# Fitting a nanobody to the loops and strands of an alpha/beta fold hydrolase

This site on an alpha/beta fold hydrolase from Pseudomonadota posed a mixed chemical problem. Glycine-rich loops offered backbone groups for hydrogen bonding, neighbouring strands carried opposite charges, and leucines formed a nonpolar patch nearby. Every structure and binding outcome described here was computed, and none was measured.

Target sequence: MSTFLYGAHVHANDIRQHYLRYGGHGPALILVPGITSPAITWGFVAERLGEKYDVYVLDVRGRGLSSSGPELAYDAETCAQDVNAFAAALNLGSYALLGHSMGARFALSAAALRP

Starting nanobody (VHH): QVQLVESGGALVQPGGSLRLSCAASGFTVSDSVMRWYRQAPGKEREWVAGMSADGSNISYEDSVKGRFTISRDDARNTVYLQMNSLKPEDTAVYYCNVAEYPHYWGQGTQVTVSS

The predicted pose of the binder on its target:
């Protein structure tokens, strides 16, 4: 039951954000990959985490199927705001954050910026 | 319109039992991952139990295993949380959650376990 469920988009923080869902029936968890790792490359980890969590693997702006382009901001605070806006747009309410490399910086900053 | 309405919260003595109900409308509970959460005063909302859409997988937060049981009645479109051997630390507002859309939450029902 930790298998890939679907990919989807949500509009949040003024961009179109893409994510992959490895749904379980446990608590929600947002996985924020590093800048060089689109969400699709995390399948093995997400399937393992999906045994305990309802896993959302985010494509950070400029990566995978999320919005990209030279006109967008890519500073760390903006990327952290993406994570918080993503959670709010899905109305997750309560969730864990897990980040890798630069994604860990974004996840930590998102937690610190949470209202 | 998706709506979740929790009921059954009460004041009970330690060691007592209580059954919470979550009446759902606007979607079919057997098509969705359904969860119970709780929020104690001054604490973050925390996951308590979850049930997969097909009903084949159920999991619980460690502190409630063996005492709490999630179940559902598909004909009534209602999810239940049977709580046995209640402890003061189970005191919280209990929320029903559906995870197939933007997450939806009920208004919560208060459970108080006190001598």
């Amino acid at each position: 039951m930790s298998t890939f469920l679907y990919g989807a988009h949500v509009h949040a923080n003024d961009i179109r954000q893409h994510y992959l869902r490895y749904g379980g029936h446990g608590p929600a968890l947002i996985l924020v990959p590093g800048i060089t790792s689109p969400a699709i490359t995390w399948g093995f980890v997400a399937e393992r985490l999906g045994e305990k969590y309802d896993v959302y693997v985010l494509d950070v702006r400029g990566r995978g199927l999320s919005s990209s382009g030279p006109e967008l901001a890519y500073d760390a605070e903006t990327c952290a705001q993406d994570v918080n806006a993503f959670a709010a747009a899905l109305n997750l309410g309560s969730y864990a954050l897990l980040g890798h490399s630069m994604g860990a910086r974004f996840a930590l900053s998102a937690a610190a910026l949470r209202p | 319109q998706v709506q979740l309405v929790e009921s059954g919260g009460a004041l009970v003595q330690p060691g007592g039992s209580l059954r919470l109900s979550c009446a759902a409308s606007g979607f079919t509970v057997s098509d969705s991952v359904m969860r119970w959460y709780r929020q104690a005063p001054g604490k973050e909302r925390e996951w308590v139990a979850g049930m997969s859409a097909d009903g084949s997988n159920i999991s619980y937060e460690d502190s409630v295993k063996g005492r709490f049981t999630i179940s559902r009645d598909d004909a009534r479109n209602t999810v239940y949380l049977q709580m046995n051997s209640l402890k003061p630390e189970d005191t919280a507002v209990y929320y029903c959650n559906v995870a197939e859309y933007p997450h939806y939450w009920g208004q919560g029902t208060q459970v108080t376990v006190s001598s």

Numbering runs sequentially along each chain and follows no antibody scheme. All mutations were in the binder.

## 1. S59→D

In CDR2, S59 hydrogen-bonded to target H25. With aspartate there, predicted binding was greatly reduced from that of the starting design. No reliable pose emerged, though a carboxylate may have been costly to bury against the target loop.

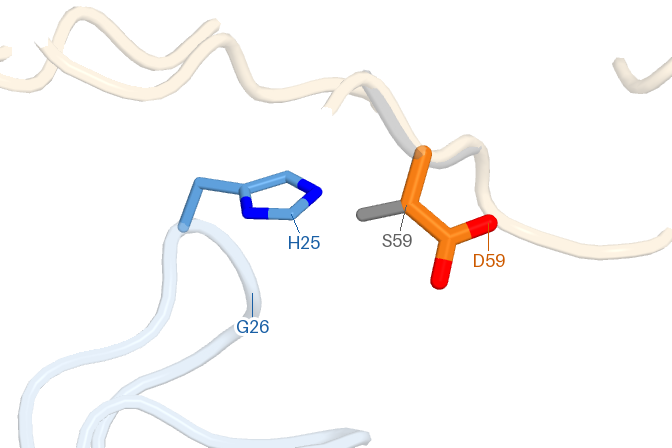
S59→D overlaid on the earlier pose, with the old side chain gray, the new one orange, and target H25 and G26 blue. Only one of the repeated predictions is pictured each time, with dashes for its possible hydrogen bonds; some don't hold up in repeat predictions, and the text doesn't count them.

## 2. N57→L and A99→V

N57 in CDR2 rested against target H25, while the backbone of A99 in CDR3 hydrogen-bonded to target R21. The pair was strongly disfavored by the calculation. The binder could not be placed with confidence, and the effects of the two nonpolar replacements could not be separated.

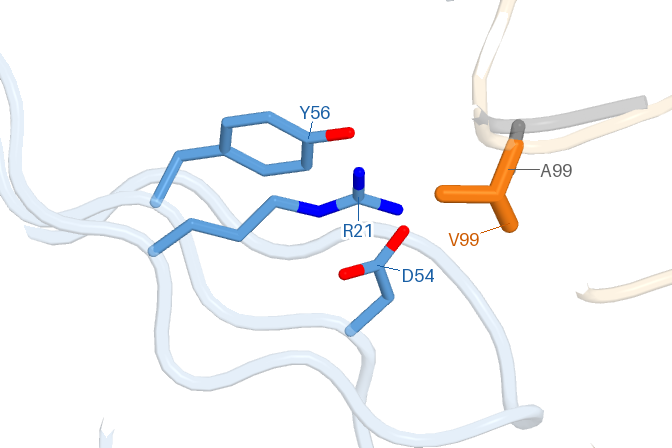
A99→V overlaid on the earlier pose beside target R21, D54 and Y56.

## 3. G50→R

G50 in CDR2 only grazed target H25. The arginine candidate was predicted to bind far more weakly than the starting design. Its position was uncertain, but there may have been no room for a long, charged side chain.

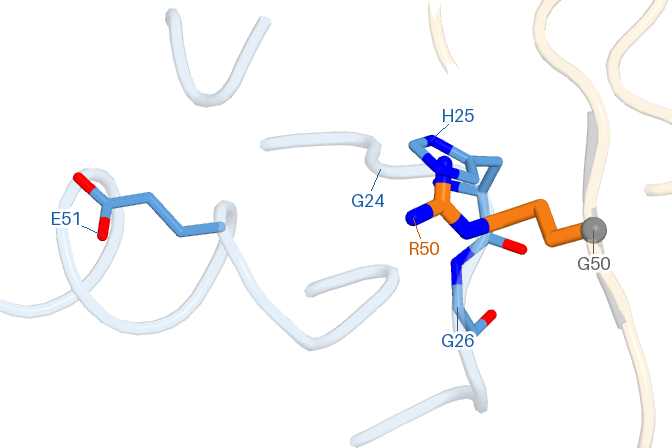
G50→R overlaid on the earlier pose near target G24, H25, G26 and E51.

## 4. A99→Y

This time A99, with its backbone hydrogen bond to target R21, was changed alone. Tyrosine made a much poorer predicted binder. No dependable complex was obtained, and one possible cause was that the ring crowded the target strands.

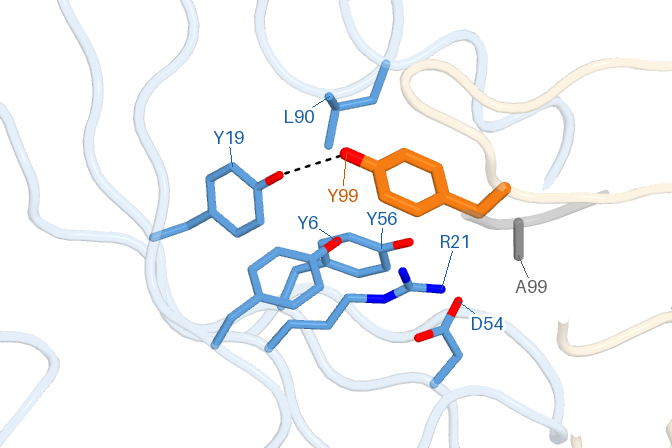
A99→Y with surrounding target residues, including R21, D54 and Y56.

## 5. A99→D

Aspartate next replaced the same alanine, which had met target R21 through its backbone. Predicted binding was improved, and this candidate became the best design so far. D99 formed a salt bridge with R21, suggesting that a compact, complementary charge suited a place where tyrosine had not.

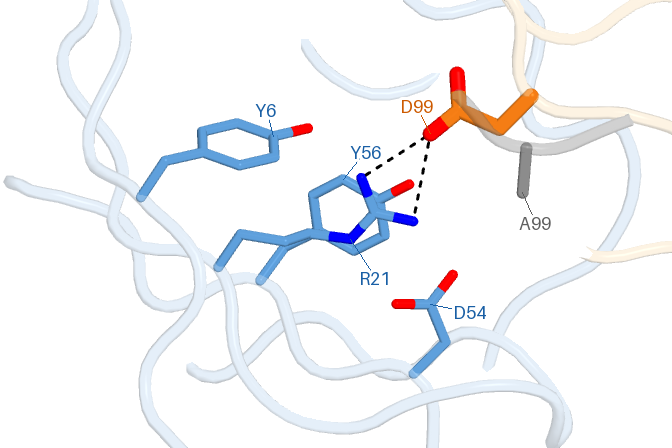
A99→D with target Y6, R21, D54 and Y56.

## 6. S59→H

In the D99 design, binder S59 hydrogen-bonded to target H25 through both side chain and backbone. Histidine was heavily disfavored by the calculation. H59 lay against H25 and hydrogen-bonded to it, but the backbone bond disappeared, as did packing between binder R35 and target D54. The ring may have nudged the target loop out of position.

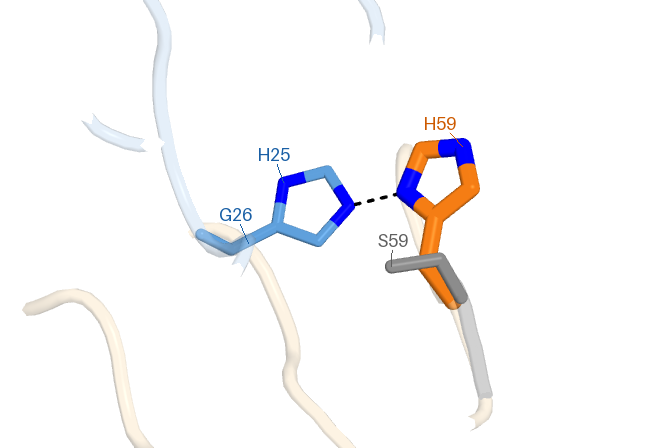
S59→H beside target H25 and G26.

## 7. H103→G

H103 in CDR3 hydrogen-bonded to target Y56 and leaned on target N91 and L92, while its backbone bonded to target L90 and N91. Predicted binding was sharply reduced with glycine. The pose was unresolved, plausibly because glycine both removed the side-chain contacts and loosened the backbone.

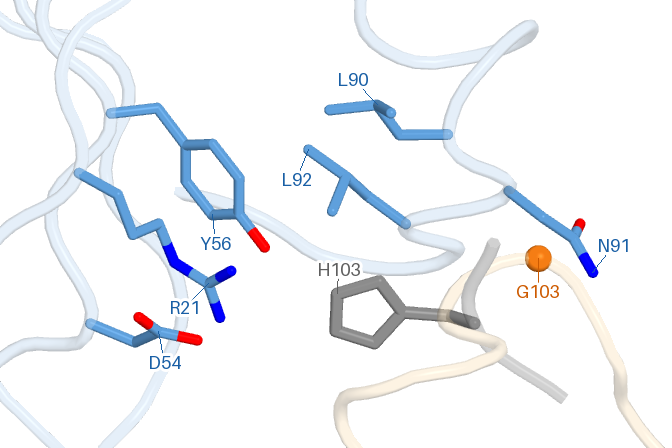
H103→G overlaid on the earlier pose near target Y56, L90, N91 and L92.

## 8. R35→S and M51→N

R35 in CDR1 formed a salt bridge with target D54 and hydrogen-bonded to the backbone of target G24, H25 and G26. M51 in CDR2 scarcely reached H25. This candidate was a far poorer predicted binder than the best design so far. It gave no trustworthy pose. Loss of the arginine network was a likely cause, although neither mutation was tested alone.

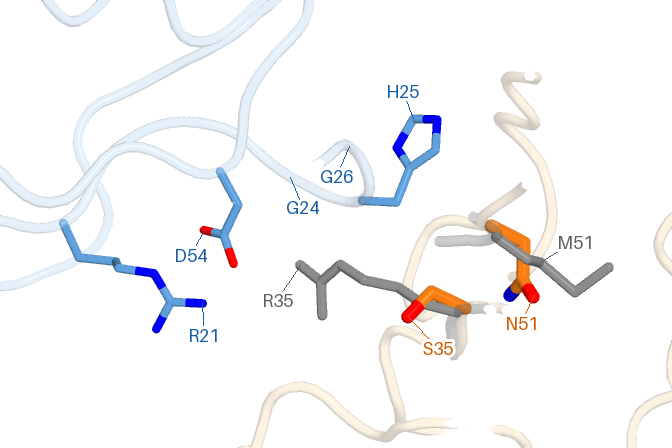
R35→S and M51→N overlaid on the earlier pose near target R21, G24, H25, G26 and D54.

## 9. S59→T

Threonine added one methyl group to S59, which made two hydrogen bonds to target H25. The candidate was predicted to bind much more weakly. Like histidine, T59 touched H25 and kept a side-chain hydrogen bond while losing the backbone one, which suggested little tolerance for extra bulk.

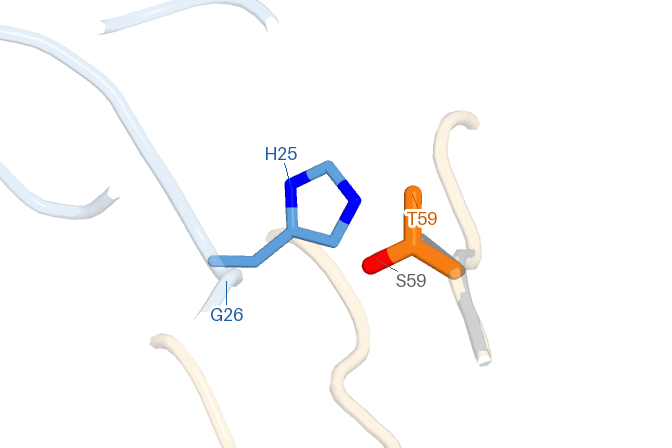
S59→T beside target H25 and G26.

## 10. H103→W

Tryptophan replaced H103, which hydrogen-bonded to target Y56 and contacted target L90, N91 and L92. The calculation favored it, and W103 joined D99 in the best design so far.

W103 kept the histidine's contacts and also reached target A28. The larger indole probably covered more nonpolar surface while still offering a ring NH. Elsewhere, binder D99 gained a hydrogen bond to Y56, binder R35 and S59 each lost one to target H25, and binder Y37 no longer rested on target S94.

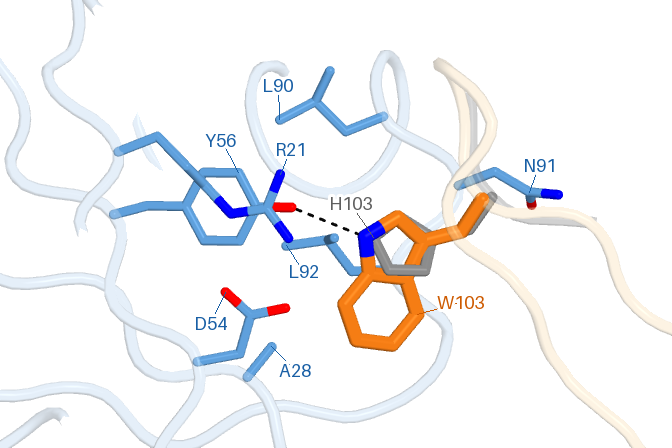
H103→W among target residues including A28, Y56, L90, N91 and L92.

## 11. R35→K

Binder R35 now paired with target D54 and bonded to the backbone of target G24 and G26. With lysine, predicted binding was greatly reduced. No convincing pose was found. Positive charge alone seemed insufficient, perhaps because lysine lacks the broad, flat array of hydrogen-bond donors that lets arginine span several acceptors.

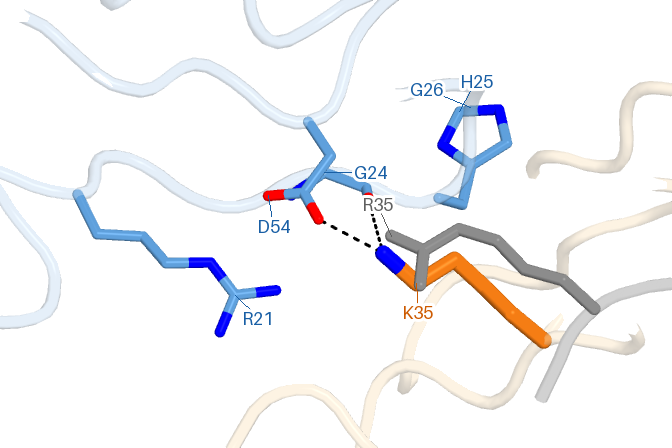
R35→K with target R21, G24, H25, G26 and D54.

## 12. V33→A and Y101→V

V33 in CDR1 sat against target H25, and Y101 in CDR3 against target L90. Shrinking both was strongly disfavored by the calculation.

The binder shifted, with A33 touching target G24 and H25 and V101 finding no steady partner. Binder E44, W47 and D99 picked up contacts with target G93, G26 and L5, respectively. However, the D99 salt bridge to target R21 broke, as did hydrogen bonds from binder R35 to target G26 and binder R45 to target S94. These losses probably outweighed the gains, but could not be assigned to either mutation.

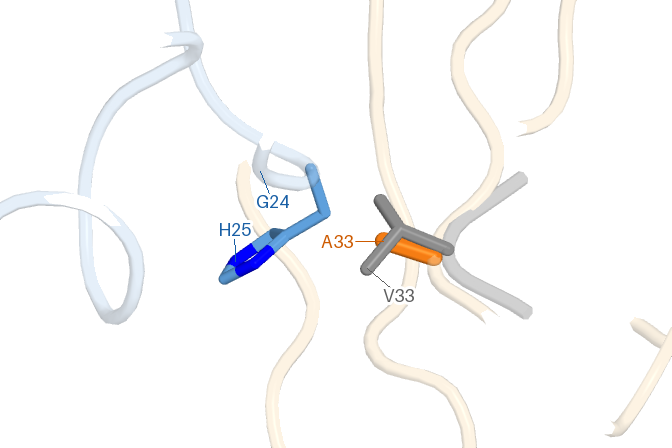
V33→A near target G24 and H25, with the old binder overlaid on the new pose.

## 13. Y101→H and P102→I

Both CDR3 residues lay against target L90, and P102 also touched target N91. This candidate was predicted to bind more tightly, so both mutations were carried forward with D99 and W103.

I102 packed against L90, which H101 only brushed. Binder D99 lost its hydrogen bond to target Y56, and W103 its packing on N91. Isoleucine may have suited the leucine surface, but the contacts did not clearly explain the gain, and neither mutation was isolated.

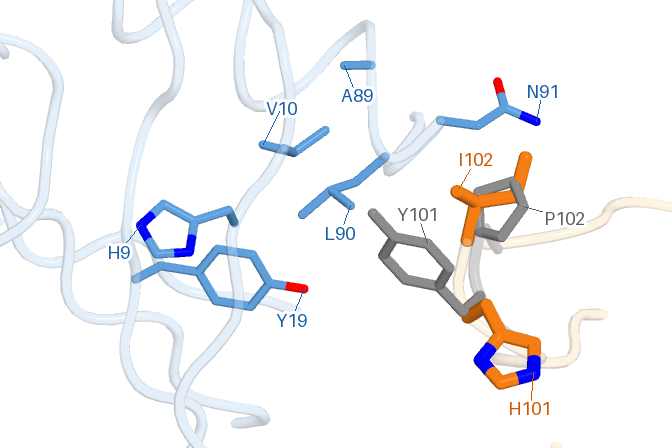
Y101→H and P102→I with nearby target residues, including A89, L90 and N91.

## 14. R35→L

In the best design so far, R35 bridged to target D54 and bonded to the backbone of target G24, H25 and G26. Leucine gave a much poorer predicted binder. The complex was poorly defined. Any relief of repulsion from nearby target R21 apparently could not repay the loss of those polar interactions.

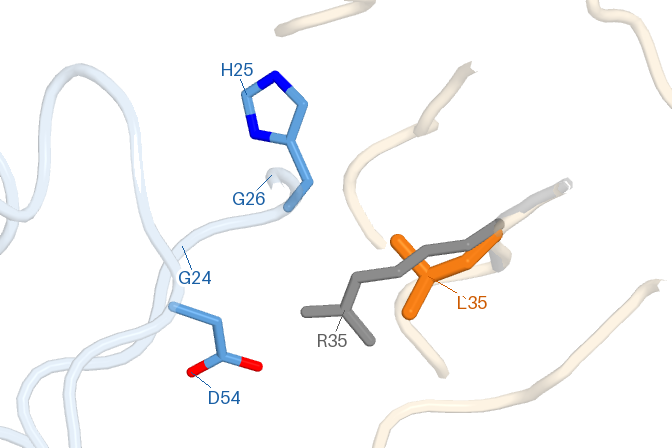
R35→L overlaid on the earlier pose near target G24, H25, G26 and D54.

## 15. I102→P and W103→G

I102, which touched target L90, reverted to proline, and glycine replaced W103, whose partners included target A28, Y56 and L92. Predicted binding was steeply reduced. No secure pose resulted. Removal of the ring was the likelier cause, given the earlier H103→G result, but the reversion may have contributed.

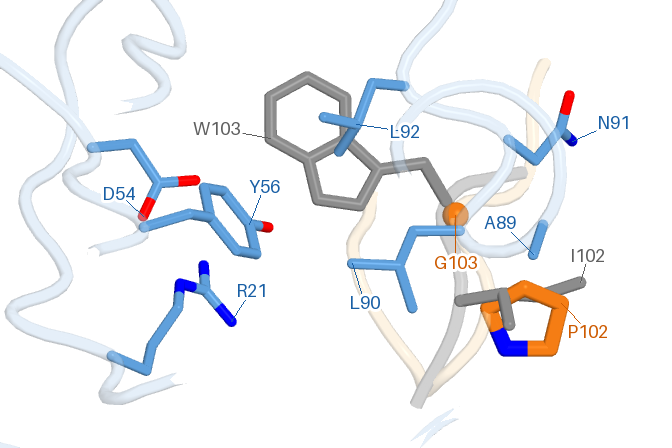
I102→P and W103→G near target Y56, A89, L90, N91 and L92.

## 16. N57→D

Binder N57 lay against target H25. With aspartate, predicted binding was essentially unchanged, and the mutation was not kept. D57 made the same contact, suggesting that a similar shape served about equally well with or without charge.

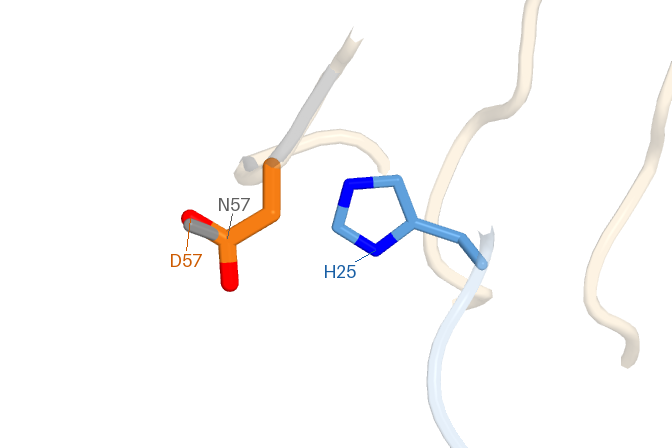
N57→D beside target H25.

## The final design and what the target wants

The best design overall was candidate 13, carrying A99→D, Y101→H, P102→I and H103→W, all in CDR3. It was a far better predicted binder than the starting design, although confidence in its modelled interface was only moderate.

Final sequence: QVQLVESGGALVQPGGSLRLSCAASGFTVSDSVMRWYRQAPGKEREWVAGMSADGSNISYEDSVKGRFTISRDDARNTVYLQMNSLKPEDTAVYYCNVDEHIWYWGQGTQVTVSS

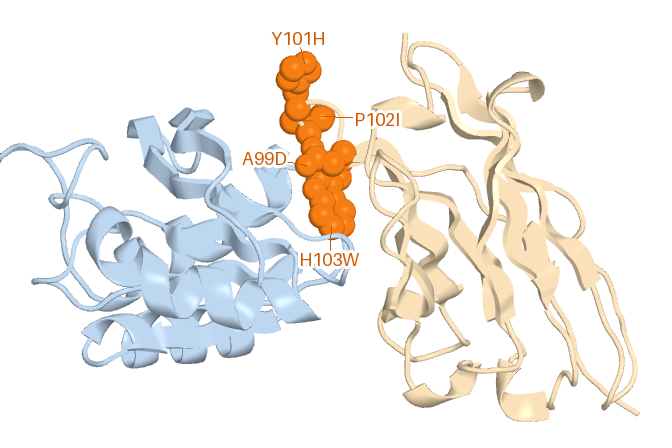
The whole final complex, with the target pale blue, the binder pale orange, and side chains that differ from the start as orange spheres.

At the target's G24–G26 loop, the predictions favored keeping the original binder residues. Position 35 called for arginine, which engaged both the loop backbone and target D54. Serine was preferred at 59 and glycine at 50, while 57 accepted asparagine or aspartate. Binder V33 and W47 also lined this loop, and binder R45 and W105 met the target's N91–S94 stretch, though none of these four was varied alone.

In CDR3, the predictions favored aspartate at 99, opposite target R21, and a large hydrogen-bonding ring at 103, against target A28, Y56 and L92. Binder H101 and I102 were favored as a pair near target L90. The changes to avoid, by the same predictions, were replacing R35 even with lysine, enlarging S59, putting arginine at 50 or tyrosine at 99, shrinking V33 and Y101 together, and removing the side chain at 103.